# Mutating a minibinder against transcription elongation factor GreAB

The binder covers a surface of two parts on GreAB from *Pseudoalteromonas phenolica*: a helical face bearing acidic and aliphatic side chains, and a patch of strands and loops rich in aromatic ones. The 67-residue minibinder meets it through helix 1, helix 3 and its C-terminus. All structures and binding effects here are computed, not measured.

Target: MNKQHFIEHLKFALETKLQEAKQAANSARVDATHEQSAAETQYDSLSIESAYLAHGQSERVDDAYRAIKAFDEIYSLNSTETITVGSLLCCENDNERCFWYFIGPAEGGLKLVVKNTPIWVITPSSPLGQLLLNKSLDEAFEWRINSELTEFVITKIL

Starting binder: DRHLEFYAAEFYELREQGEHFSTQADPEASREFEDFVAEAQRLLAAGDVRKLRELLERFRAFVKRFQ

The two are predicted to dock like this:
């Protein structure tokens, strides 16, 4: 796994998410305006739901923009001894299955696939993020998979 | 209906995230996740846009606790 290659994929994914949110927000805003103009005649509850949709999409645009800005401030962080914000890391279980995570300031739950390897963004405030922060290479920890505690070892910190 | 399609897409995204993170936290979180999924599927099938929106607001907050 190459960290710079991952960062390039992450930047692209974040920008794509912003552009998709902008397109969805614009479409929802146009539709809400159109339906509000007609609502006095037939469907006031439909106009209300269209307004909720437009507002929700606008919030997604704001969140996506703020995420890009937050990530821009952490790309220069580089620690390979301990897990910090900006770390790209691999945890291996007893079956040598590797789980890749990136500790990001936002967008917890975002999934990327780089060279057929899934990588999840997690935040430092999440339970898994709290568990991983400040851990070192080769450190073992327990984490729950499918309701069972499983042992993991930190095998890479990039 | 584009409202229903929008909320269906959000539901599927939250379900994927919750499957990875929420069911890993503890058994109570796993049950809560399954309850959210079952209710969302029922509301989606019924086409109940308002109740689905309200449920997804809660489901989103739930999933975010784990990521």
């Amino acid at each position: 796994m190459n960290k710079q290659h991952f960062i390039e994929h992450l930047k692209f994914a974040l920008e794509t998410k912003l552009q998709e949110a902008k397109q969805a927000a614009n479409s929802a805003r146009v539709d809400a305006t159109h339906e509000q103009s007609a609502a006095e005649t037939q469907y006031d509850s439909l106009s209300i739901e269209s307004a909720y949709l437009a507002h929700g999409q606008s919030e997604r645009v704001d969140d996506a923009y703020r995420a890009i800005k937050a990530f821009d401030e952490i790309y220069s962080l580089n620690s390979t001894e301990t897990i910090t914000v900006g770390s790209l890391l691999c945890c291996e279980n007893d079956n040598e299955r590797c789980f890749w995570y990136f500790i990001g300031p936002a967008e917890g739950g975002l999934k990327l696939v780089v060279k057929n390897t899934p990588i999840w963004v997690i935040t430092p405030s999440s339970p898994l993020g709290q568990l991983l922060l400040n851990k070192s290479l080769d450190e073992a920890f327990e984490w729950r998979i499918n309701s069972e505690l499983t042992e993991f070892v930190i095998t890479k910190i990039l | 209906d584009r409202h229903l399609e929008f909320y269906a897409a959000e539901f599927y995204e939250l379900r994927e995230q919750g499957e990875h993170f929420s069911t890993q936290a503890d058994p109570e979180a796993s049950r809560e996740f399954e309850d959210f999924v079952a209710e969302a599927q029922r509301l989606l099938a019924a086409g109940d846009v308002r109740k689905l929106r309200e449920l997804l607001e809660r489901f989103r907050a739930f999933v975010k606790r784990f990521q």

Each variant adds one binder mutation to the running best, initially the starting design. Only predicted improvements are carried forward.

## 1. Q24P

Binder Gln24, in helix 1, hydrogen-bonds to target Trp143 and lies against Trp143, Arg144 and Ile145. Proline here lowers predicted affinity. No reliable pose emerges, probably because proline both removes the bonding amide and disturbs the helix.

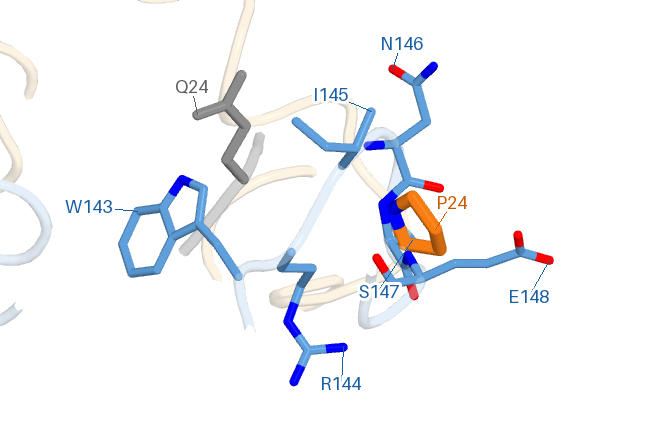
Q24P, laid onto the earlier pose near target Trp143, Arg144 and Ile145, with the old side chain gray, the new one orange and target residues blue. These views use one predicted model apiece and draw its polar contacts as dashes; the description keeps to bonds found in a majority of the models.

## 2. F6D

Binder Phe6, in helix 1, rests on target Leu53 and Gln57. In predicted binding, F6D ties with the running best. Aspartate keeps only the Leu53 contact, while binder Tyr7 gains a hydrogen bond to target Glu49. The ring appears dispensable.

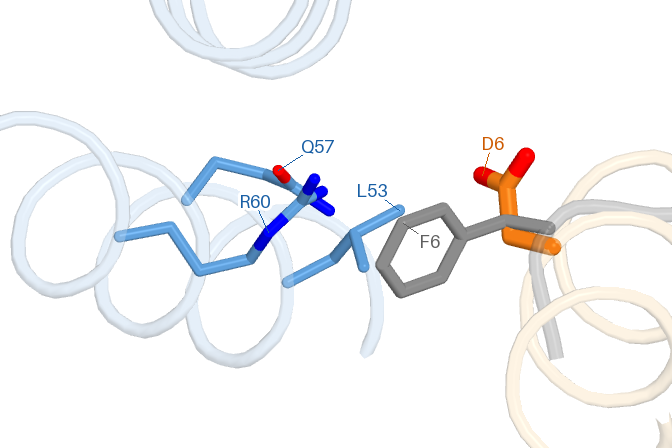
F6D beside target Leu53, Gln57 and Arg60.

## 3. F21W

Binder Phe21, in helix 1, nestles against target Gly109, Trp120 and Ile122. With tryptophan, the computed result is parity with the running best. The larger ring keeps these partners. Binder Gln17 gains a hydrogen bond to the Gly109 backbone, perhaps offsetting the polar links lost by binder Glu16 and His20.

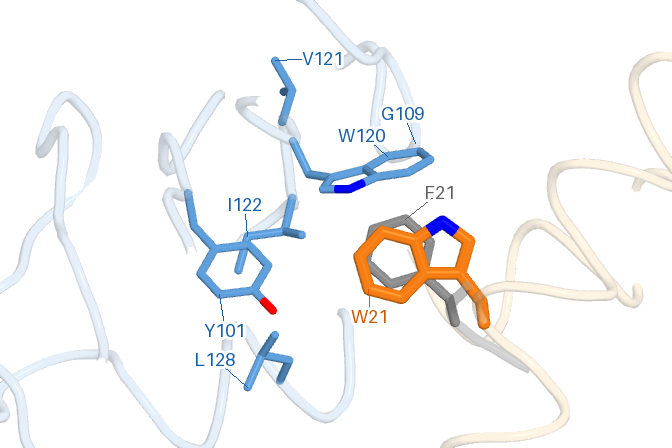
F21W among target Gly109, Trp120 and Ile122.

## 4. F21I

Isoleucine now replaces the same ring against target Gly109, Trp120 and Ile122. The variant is predicted to perform worse than the running best, and its placement is uncertain. Since tryptophan is tolerated, the site probably needs a broad aromatic face that a short, branched side chain cannot supply.

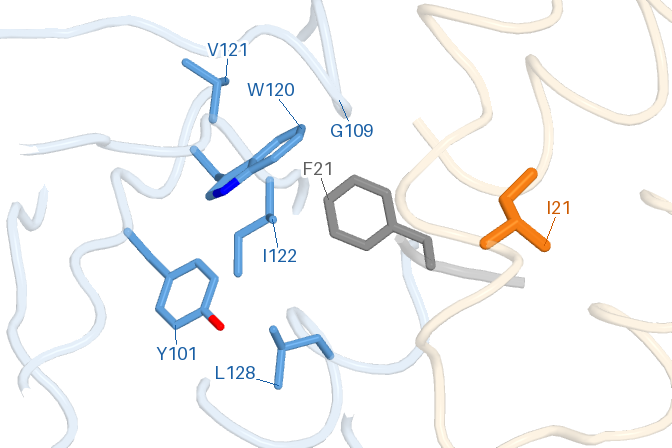
F21I with target Gly109, Trp120 and Ile122.

## 5. H20M

Binder His20, in helix 1, hydrogen-bonds to target Tyr101 and leans on Trp120. With H20M, modelled affinity is maintained. Methionine keeps the Trp120 contact without the hydrogen bond, suggesting that this bond is not essential.

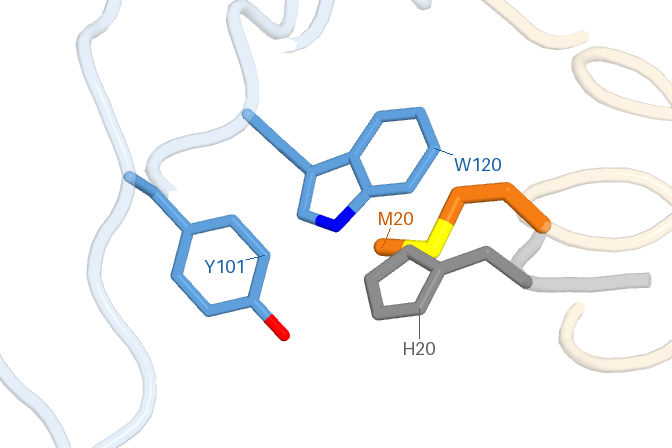
H20M near target Tyr101 and Trp120.

## 6. E16L

Binder Glu16, in helix 1, forms a salt bridge with target Lys111 and contacts Trp120. For predicted binding, E16L is inconsequential. Leucine loses the bridge and only grazes Trp120, so the charge pair seems to contribute little.

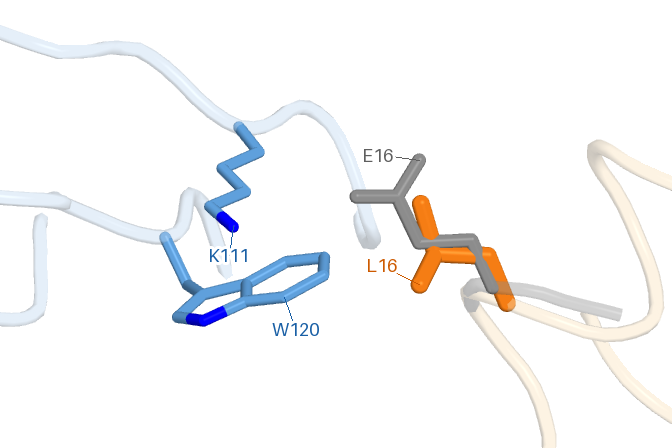
E16L near target Lys111 and Trp120.

## 7. H3L

Binder His3, early in helix 1, hydrogen-bonds to target Ser50 and touches Leu53. Changing it to leucine raises predicted affinity. Leu3 gives up the hydrogen bond and sits against target Glu49 and Leu53. Nonpolar contact with Leu53 and the carbon chain of Glu49 plausibly suits this spot better than a polar ring does. H3L becomes the running best.

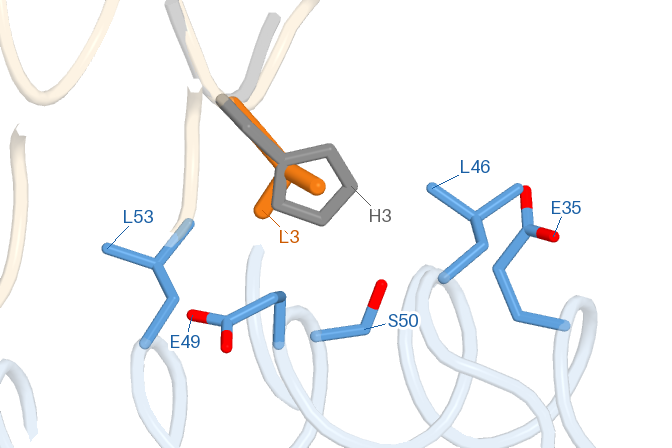
H3L beside target Glu49, Ser50 and Leu53.

## 8. F66L

Binder Phe66, in helix 3, only brushes target Ser126 and Pro127. F66L against the running best is a predicted tie. Leucine makes the same faint contacts, so aromaticity seems unnecessary. Elsewhere, binder Thr23 and Gln24 gain hydrogen bonds to the target, while Gln17 loses its packing against target Gly109.

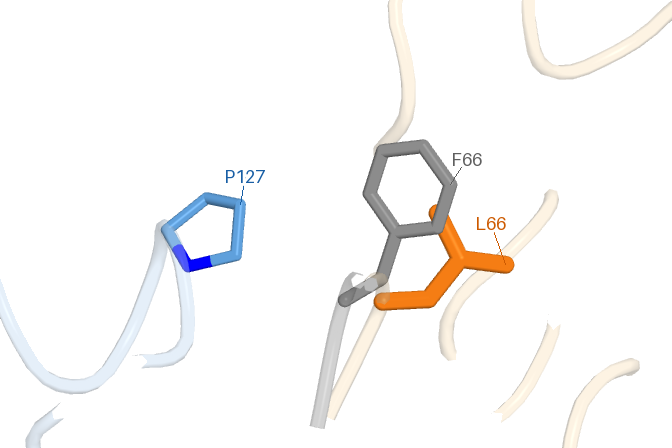
F66L next to target Pro127.

## 9. Y7H

Binder Tyr7, in helix 1, lies on target Leu53. With histidine, the computed result is a loss relative to the running best. His7 holds no lasting target contact, and binder Val49 loses touch with target Glu49. The smaller, more polar ring probably covers this face poorly, despite a new hydrogen bond between the binder Gln67 backbone and target Ser126.

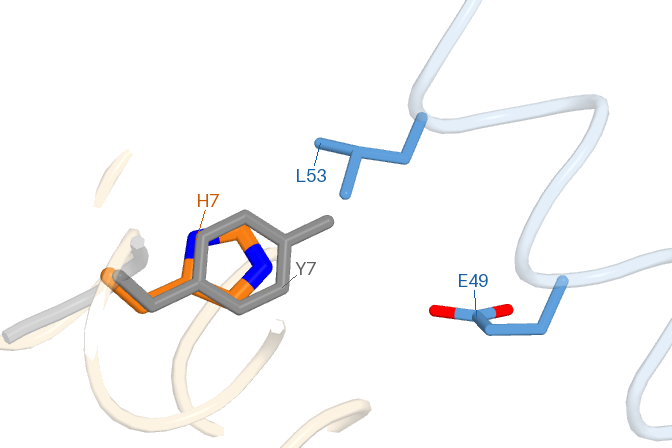
Y7H near target Glu49 and Leu53.

## 10. H20F

Phenylalanine replaces binder His20, the partner of target Tyr101 and Trp120. The variant is predicted to perform on par with the running best. Phe20 contacts target Gly109, Trp120 and Ile122, and this wider packing may compensate for the missing hydrogen bond.

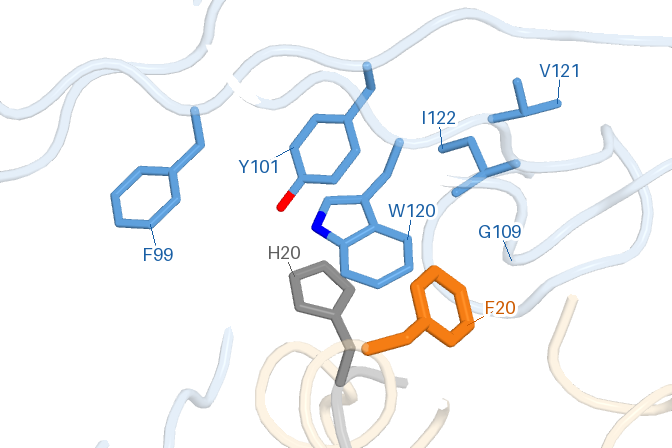
H20F among target Tyr101, Gly109, Trp120 and Ile122.

## 11. R50V

Binder Arg50, in helix 3, rests against target Glu49. With R50V, expected affinity is maintained. Valine retains that contact, although neighboring binder Val49 loses its own. The positive charge appears unnecessary, consistent with Arg50 forming no salt bridge there.

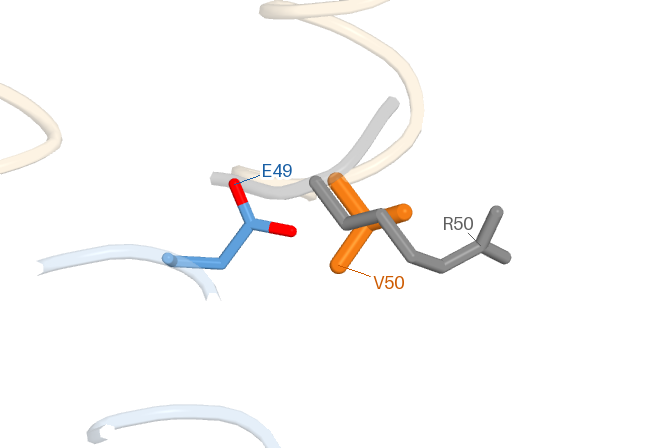
R50V beside target Glu49.

## 12. F66G

Glycine replaces binder Phe66, which skims target Ser126 and Pro127. For predicted binding, F66G is very harmful, and no dependable pose is found. Such light contacts do not explain the loss. Because leucine is tolerated, a bulky nonpolar residue may support the binder's fold, whereas glycine could loosen the helix end.

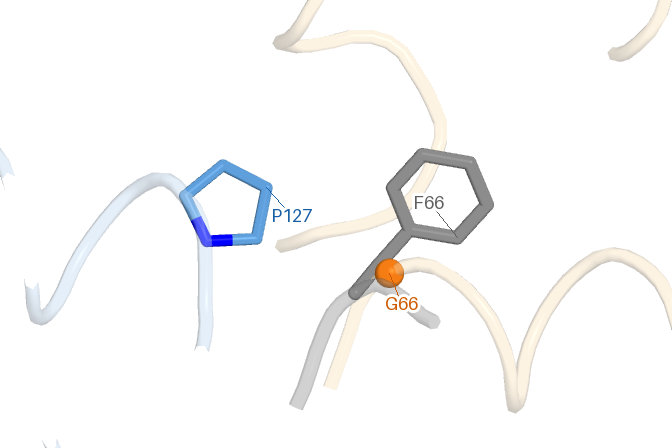
F66G next to target Pro127.

## 13. R2P

Binder Arg2, at the start of helix 1, forms a salt bridge with target Asp31. Proline leaves predicted affinity essentially unchanged. Pro2 has no persistent target contact, so the bridge looks expendable. Proline is also generally easier to accommodate in a helix's first turn than farther along.

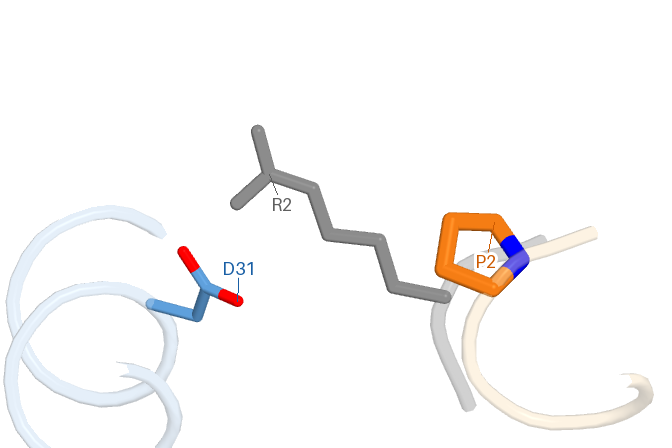
R2P near target Asp31.

## 14. F6V

In the running best, binder Phe6 contacts target Leu53. The predicted comparison with F6V ends in a tie. Valine still reaches Leu53, as aspartate does, suggesting that this position demands little in size or polarity.

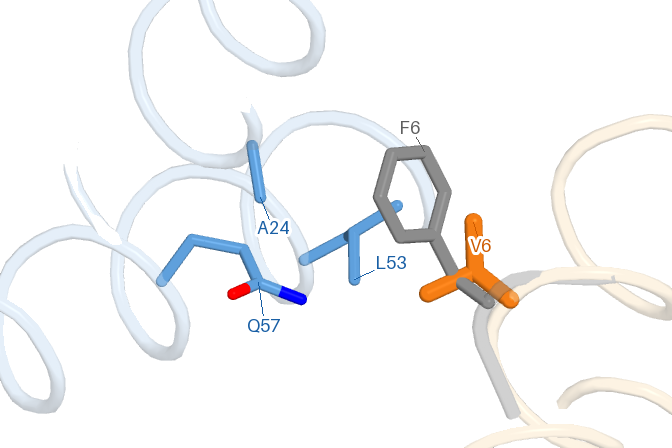
F6V with target Ala24, Leu53 and Gln57.

## 15. A25D

Binder Ala25, in helix 1, lightly touches target Trp143 and Arg144. With aspartate, the modelled result is a loss relative to the running best. Yet Asp25 forms a salt bridge with Arg144, and binder Gln24 and Gln67 gain hydrogen bonds. These contacts do not explain the outcome; aspartate's low helix propensity or the cost of shedding its water may outweigh them.

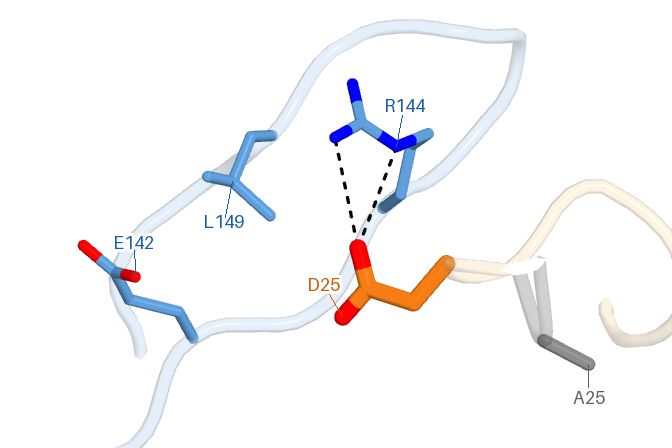
A25D near target Glu142, Arg144 and Leu149, with the old binder laid onto the new pose.

## 16. Q67V

Binder Gln67, the C-terminal residue, lies against target Gly108 and Gly109, and its backbone hydrogen-bonds to Thr123. The Q67V variant is predicted to perform far better than the running best. Valine preserves all these contacts. Binder Glu16 gains packing against target Lys111, while Gln17 gains contact with Trp120 and a hydrogen bond to the Gly109 backbone. A compact nonpolar side chain may fit the glycine loop better and help seat helix 1. Q67V joins H3L in the running best.

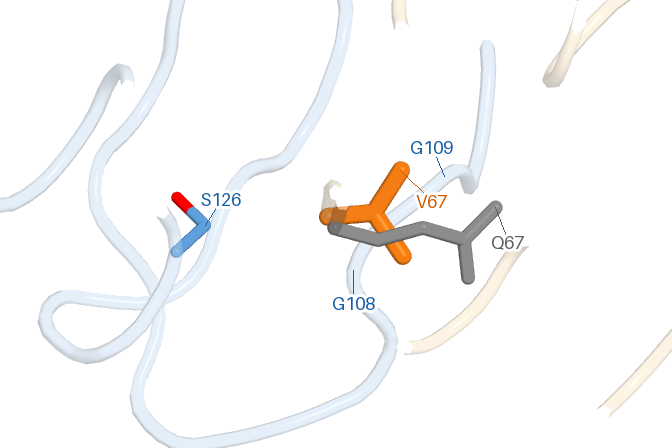
Q67V beside target Gly108, Gly109 and Ser126.

## 17. H20W

Binder His20 now touches target Phe99 and Trp120 and hydrogen-bonds to Tyr101. With H20W, predicted affinity worsens sharply. Tryptophan keeps the aromatic contacts but loses the hydrogen bond, while binder Glu16 and Gln17 lose packing against target Lys111 and Trp120, respectively. Methionine and phenylalanine forgo that bond without penalty, so excess bulk is the likelier cause, although both are assessed without Q67V.

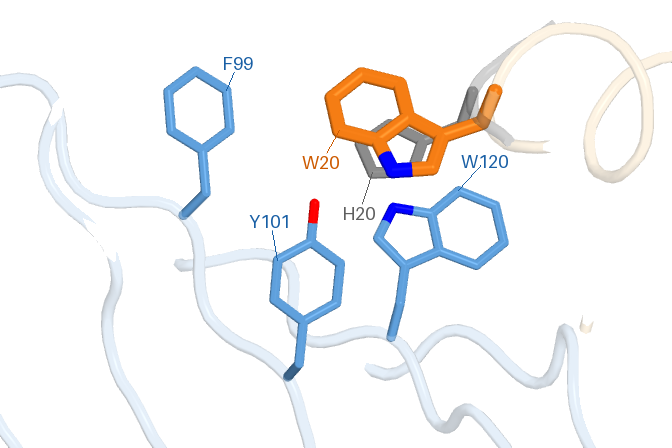
H20W among target Phe99, Tyr101 and Trp120.

## The resulting design

The best design carries H3L and Q67V. It is predicted to bind far better than the starting design, and its interface is modelled with confidence.

Final binder: DRLLEFYAAEFYELREQGEHFSTQADPEASREFEDFVAEAQRLLAAGDVRKLRELLERFRAFVKRFV

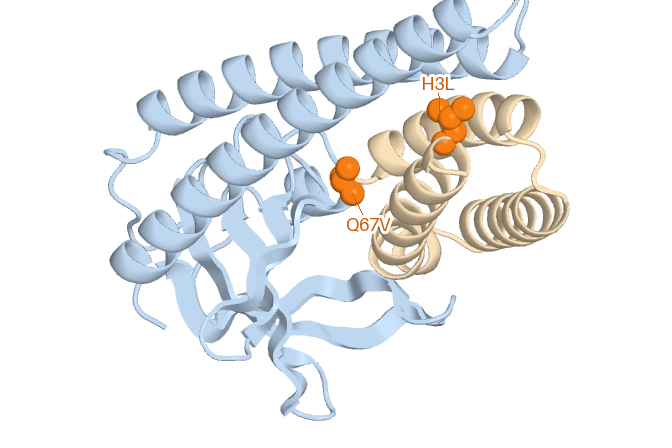
The final complex, with the target pale blue, the binder pale orange and the side chains that differ from the start as orange spheres.

## What this target wants

On the target's helical face, the predictions favor nonpolar coverage of Leu53 and its surroundings: leucine at binder position 3, and tyrosine over histidine at 7. Binder position 6 is permissive, and the charges at 2, 16 and 50 each appear dispensable.

Around target Trp120, the predictions favor an aromatic residue at binder position 21 and a medium-sized one, such as histidine, methionine or phenylalanine, at 20. Binder Gln24 is worth keeping against target Trp143. At the C-terminus, they favor a bulky nonpolar residue at 66 and valine at 67, beside target Gly108 and Gly109, with its backbone bonded to Thr123.

The substitutions to avoid, according to these predictions, are histidine at binder position 7, tryptophan at 20, isoleucine at 21, proline at 24, glycine at 66 and aspartate at 25, even though the last adds a salt bridge.